Engineer: The target is pyrroloquinoline quinone biosynthesis protein D from Hyphomicrobiales: MRPERITITPQCRPCLPRHVRLRFDDLRGTPIVLAPEKVLWPDEISAAILRLCDGTSSVAEIAAELARTYAAPVEEIETDILAFLQDWSDRLLINVNTDHRVSKARS

The starting nanobody, numbered sequentially along its chain, is: QVQLQESGGGLVQAGGSLRLSCAASGSTYGIKYMGWYRQAPGKQREFVAISRSGSTDYAGSVKGRFTISRDNAKNTVYLQMNSLEPEDTAVYYCNVIRLDKQYWGQGTQVTVSA

Analyst: None of these binders has been made or tested, so every structure and binding effect is a prediction.

Engineer: In the binder's CDR1, S27 hydrogen-bonds to target E76, while Y29 packs against target I45, Y70, A72, E76, I77 and D80 and hydrogen-bonds to D80. Are S27I and Y29R tolerated without loss of affinity?

Analyst: No, predicted affinity falls sharply, and no reliable binding pose emerges. Isoleucine cannot make serine's hydrogen bond, and arginine may fit poorly in a partly hydrophobic site, but either change could be responsible.

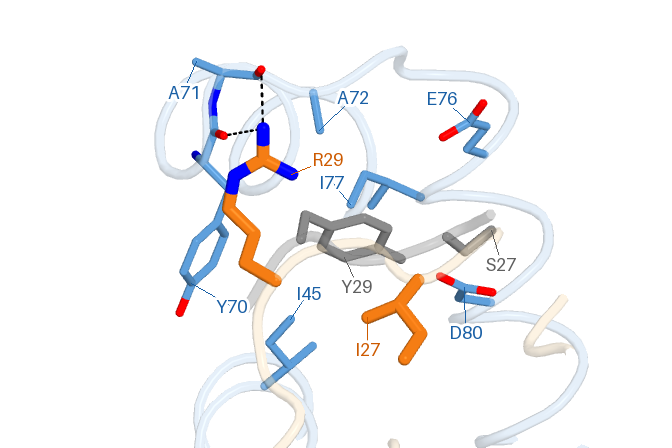
Y29R and S27I near target I45, Y70, E76 and D80, with old side chains gray, new ones orange and target residues blue. Throughout, dashed lines are the polar contacts of just the one model drawn; the discussion ignores those that don't recur across predictions.

Engineer: Binder L99, in CDR3, rests on target I45 and D80 and makes a backbone hydrogen bond to D43. Can you tell me whether L99A with Y29E improves or worsens binding?

Analyst: It greatly worsens predicted binding, leaving the pose uncertain. Both changes remove hydrophobic bulk beside target I45, and glutamate would probably be repelled by E76 and D80.

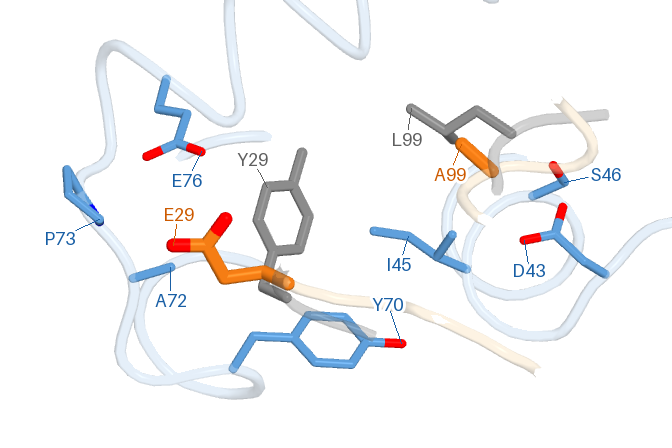
Y29E and L99A laid onto the earlier pose, with target D43, I45, Y70 and E76.

Engineer: Binder G30, next to Y29, only brushes target Y70. How's binding affected by Y29D and G30A?

Analyst: Very negatively in the prediction, with no dependable pose. Aspartate would replace an aromatic ring with a small negative group beside two target acids. Losing glycine's flexibility may also matter.

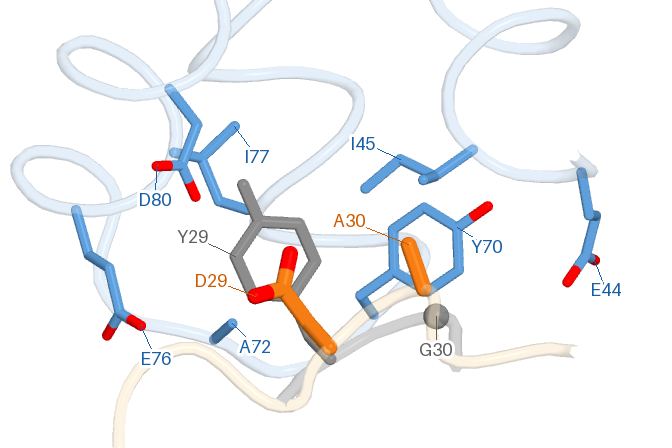
Y29D and G30A laid onto the earlier pose, with target I45, Y70, E76 and D80.

Engineer: Binder G26, also in CDR1, has no consistent target contact. Are G26H and G30L tolerated?

Analyst: No, much of the predicted affinity is lost and the placement is unclear. Y29 is retained here, so the cause may be crowding or the loop's need for one of these glycines.

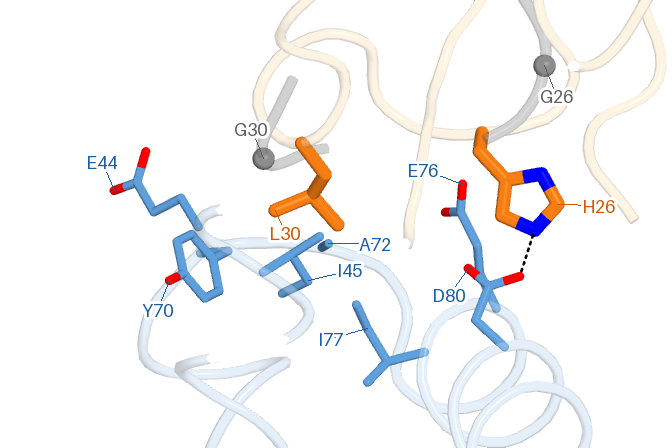
G30L and G26H with target E44, I45, Y70 and E76.

Engineer: Returning to the free G26 and the well-packed Y29, does G26P with Y29W improve or worsen binding?

Analyst: It is predicted to worsen it greatly, with no convincing pose. Proline restricts the backbone and tryptophan needs more room, and this pair cannot separate those effects. The starting design remains the best design so far.

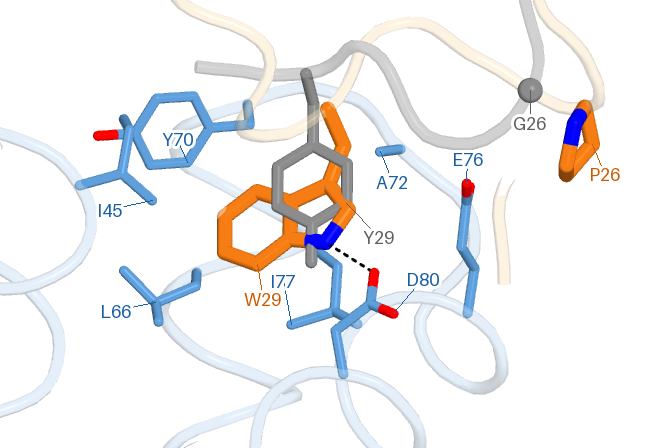
Y29W and G26P with target I45, L66, Y70 and D80.

Engineer: Neither T28 nor I31 in the binder's CDR1 touches the target consistently. How's binding affected by T28L and I31G?

Analyst: Positively, the prediction says, so both are carried forward. L28 still makes no lasting contact, and G31 just grazes target E44 and I45. Elsewhere, binder Y33 now packs on target D43, binder S53 hydrogen-bonds to target E44, and binder R52 approaches the like-charged target R28. Binder K32 loses its packing on E44, and binder R98 its salt bridge to D80. The loops may be settling differently, though neither change can be credited alone.

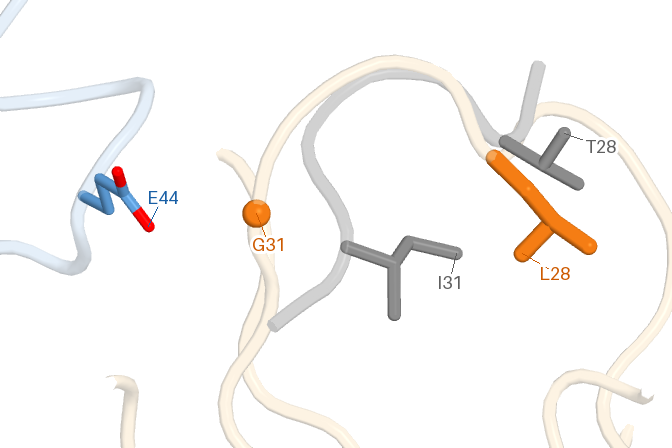
I31G and T28L with target E44.

Engineer: Y29 still occupies its site between target I45, Y70 and D80, and binder I97 in CDR3 lightly touches target D43. Are Y29W and I97F tolerated?

Analyst: Yes, and predicted affinity even improves, making this the best design so far. W29 reaches target L66 in place of A72 and keeps the D80 hydrogen bond, while F97 packs on D43. Binder R98 regains its salt bridge to D80, and binder S27 packs on E76 and hydrogen-bonds to D80. The larger rings plausibly fill the interface better. Tryptophan's earlier setback may therefore reflect G26P or the different loop around it.

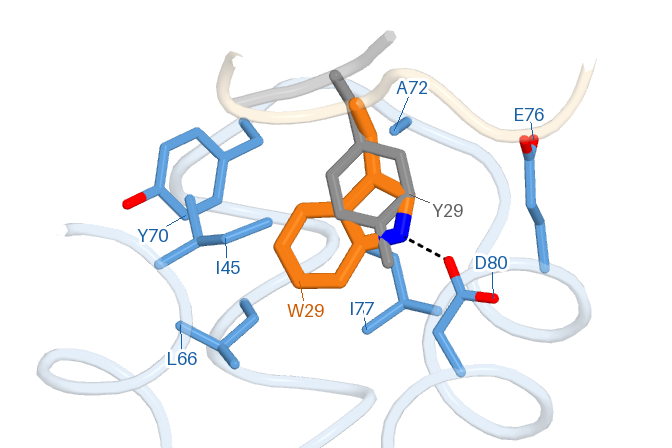
Y29W with target I45, L66, Y70, I77 and D80.

Engineer: Binder Y33 lies against target D43, and L99 against I45 and D80. Can you tell me whether Y33A with L99G improves or worsens binding?

Analyst: It worsens predicted binding severely, and no trustworthy pose remains. Two packing side chains are stripped away, and glycine may also loosen the backbone that bonds to target D43.

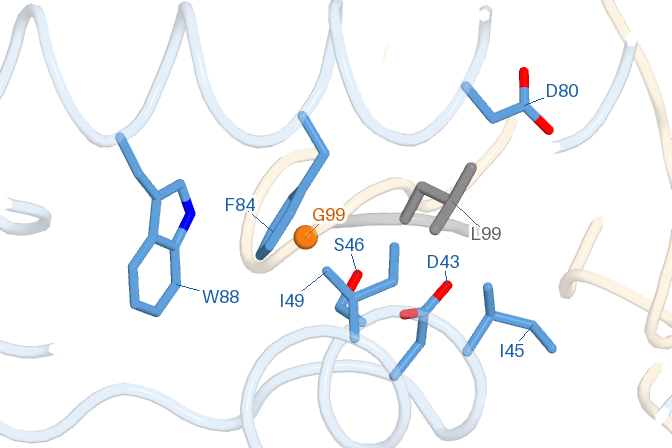
L99G with target D43, I45, I49, D80 and F84.

Engineer: Binder G30 skims target I45 and Y70, and F97 rests on D43. How's binding affected by G30F and F97H?

Analyst: Very negatively, by prediction, with the pose unresolved. Phenylalanine may not fit where glycine sat, and the smaller, more polar histidine may pack less well.

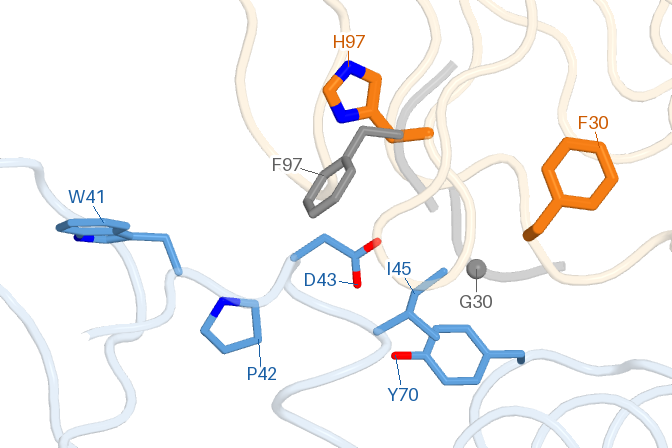
G30F and F97H with target W41, D43, I45 and Y70.

Engineer: Binder D100, in CDR3, makes backbone hydrogen bonds to target D43 and S46, packs on F84 and W88, hydrogen-bonds to W88 and forms a salt bridge with R91, though it sits near the like-charged D87. Is D100I tolerated alongside W29V, which replaces the ring against I45 and Y70?

Analyst: No, predicted affinity drops steeply, with no credible pose. Isoleucine can make neither the salt bridge nor a side-chain hydrogen bond, and valine probably underfills the tryptophan's site.

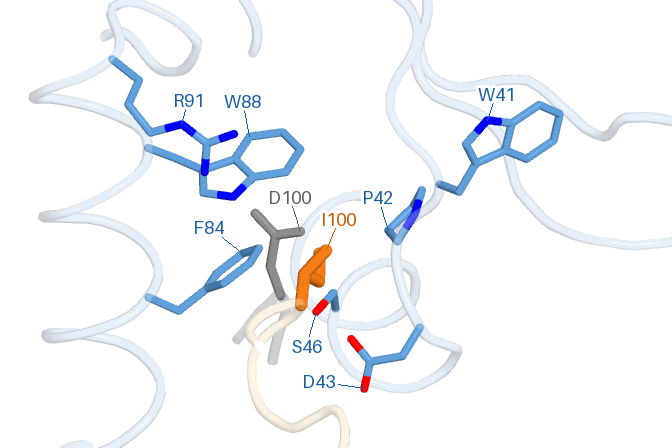
D100I laid onto the earlier pose, with target D43, S46, F84, W88 and R91.

Engineer: Binder G31 grazes target I45, and S53 in CDR2 hydrogen-bonds to target E44. Does G31W with S53K improve or worsen binding?

Analyst: It worsens modelled binding considerably. Neither new residue holds a target contact, even though lysine could in principle pair with E44. Binder S27 trades its D80 hydrogen bond for a backbone one to E76, W29 loses its packing on E76, and Y33 comes off D43. The added bulk may shift the binder.

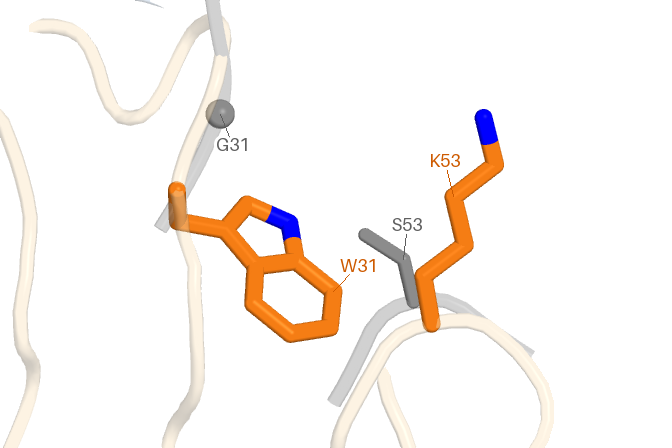
S53K and G31W, with the old binder laid onto the new pose and no target residue close enough to draw.

Engineer: Binder S27 hydrogen-bonds to target E76 and D80, while G30 lies just within reach of I45 and Y70. How's binding affected by S27K and G30Y?

Analyst: The predicted effect is strongly negative, with no clear pose. Lysine's charge should suit those acids, so I suspect the tyrosine. Every replacement of G30 has fared badly, though always alongside another change.

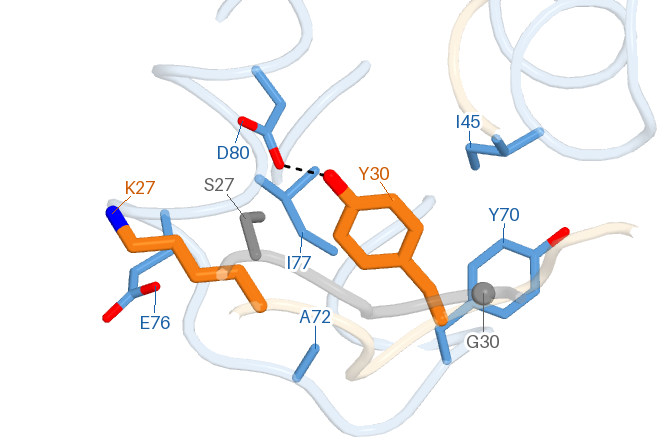
G30Y and S27K with target I45, Y70, E76 and D80.

Engineer: Take S27 again, bonded to those two acids, and binder G54 in CDR2, which has no regular target contact. Are S27D and G54R tolerated?

Analyst: Yes, and computed affinity improves, so this becomes the best design so far. D27 gives up the hydrogen bonds and only brushes target E76, R54 makes no stable contact, and binder R52 gains packing on target T30. The contacts don't really explain the gain. Arginine might help through longer-range attraction to this acidic surface.

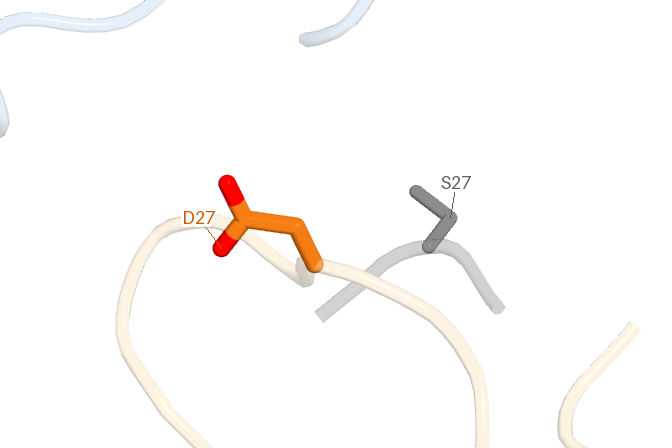
S27D, with the old binder laid onto the new pose and no target residue near enough to draw.

Engineer: Now binder D27 is at the edge of target E76, and S53 still bonds to E44. Can you tell me whether D27E with S53Y improves or worsens binding?

Analyst: It worsens predicted binding. The longer E27 brings its negative charge close to target E76, and Y53 packs on E44 without the hydrogen bond. Either could account for the decline.

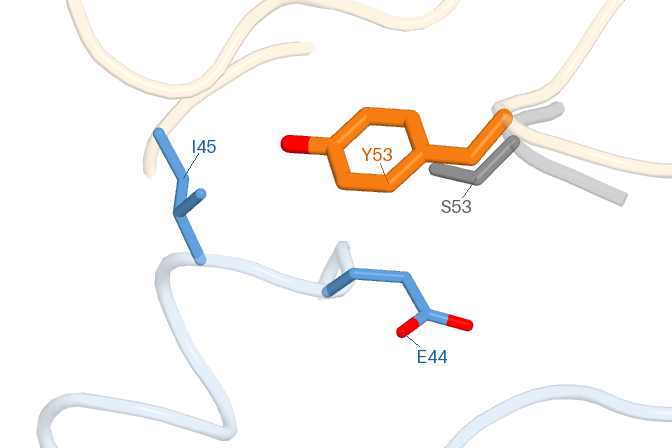
S53Y with target E44 and I45.

Engineer: Binder Y33 packs on target D43 and E44 and hydrogen-bonds to E44's backbone, while L99 sits against I45 and D80. How's binding affected by Y33W and L99F?

Analyst: Very negatively in the prediction, although both rings reach further. W33 adds target P42 and hydrogen-bonds to E44, and F99 adds I49 and F84. However, binder D100 loses its backbone bonds to D43 and S46 and its packing on F84. The extra bulk seems to displace it.

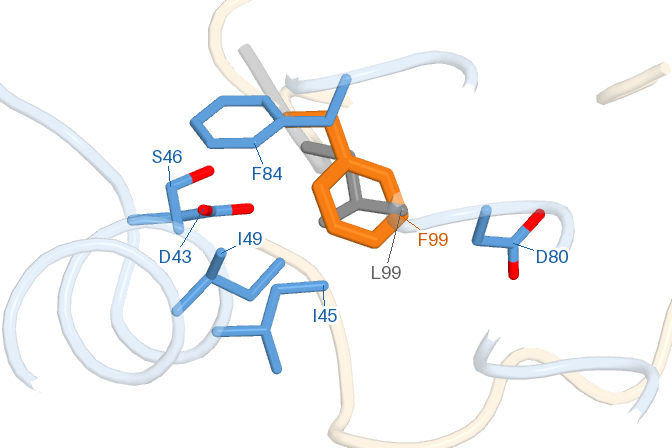
L99F with target D43, I45, I49, D80 and F84.

Engineer: With binder G31 just touching target I45 and L99 packed against it, are G31Y and L99S tolerated?

Analyst: No, the predicted loss is large and the pose is uncertain. Serine removes hydrophobic packing, and tyrosine may crowd a spot where glycine fits.

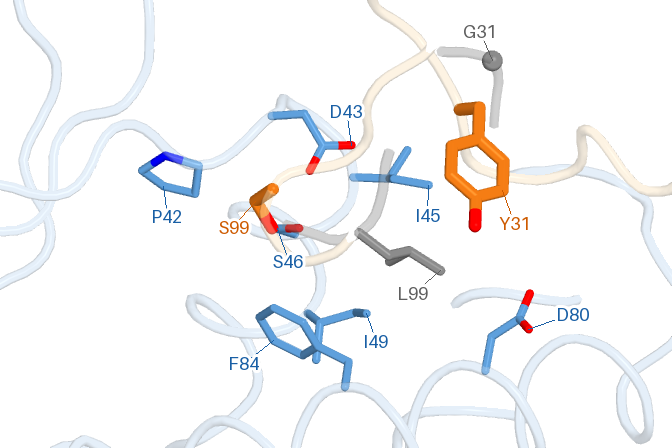
L99S and G31Y laid onto the earlier pose, with target D43, I45, D80 and F84.

Engineer: Which design is best overall?

Analyst: The one carrying S27D, T28L, Y29W, I31G, G54R and I97F. It has a confidently modelled interface and is predicted to bind far better than the start. Its sequence is: QVQLQESGGGLVQAGGSLRLSCAASGDLWGGKYMGWYRQAPGKQREFVAISRSRSTDYAGSVKGRFTISRDNAKNTVYLQMNSLEPEDTAVYYCNVFRLDKQYWGQGTQVTVSA

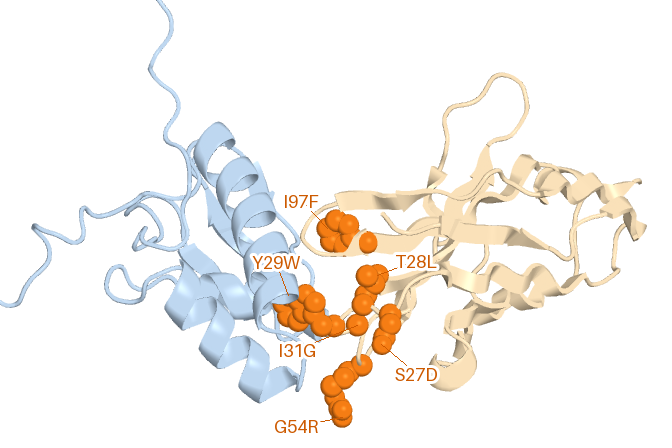
The whole final complex, with the target pale blue, the binder pale orange and side chains that differ from the start as orange spheres.

Engineer: What does this target want from a binder?

Analyst: The predictions favor a large aromatic at binder position 29, ideally tryptophan in this loop, packing among target I45, Y70 and I77 and hydrogen-bonding to D80. In CDR3, they favor F97 against target P42 and D43, a positive R98 paired with D80, a medium-sized hydrophobic L99 on I45, and an acidic D100 meeting W88 and R91. Binder Y33 and the small, polar S53 supply hydrogen bonds to target E44.

They also favor glycine at binder positions 26, 30 and 31. They disfavor charged or small residues at 29, shrinking or enlarging L99, long side chains at 53 and an acid at 27 that reaches toward target E76. Because every variant pairs two changes, each preference for a single position remains an inference.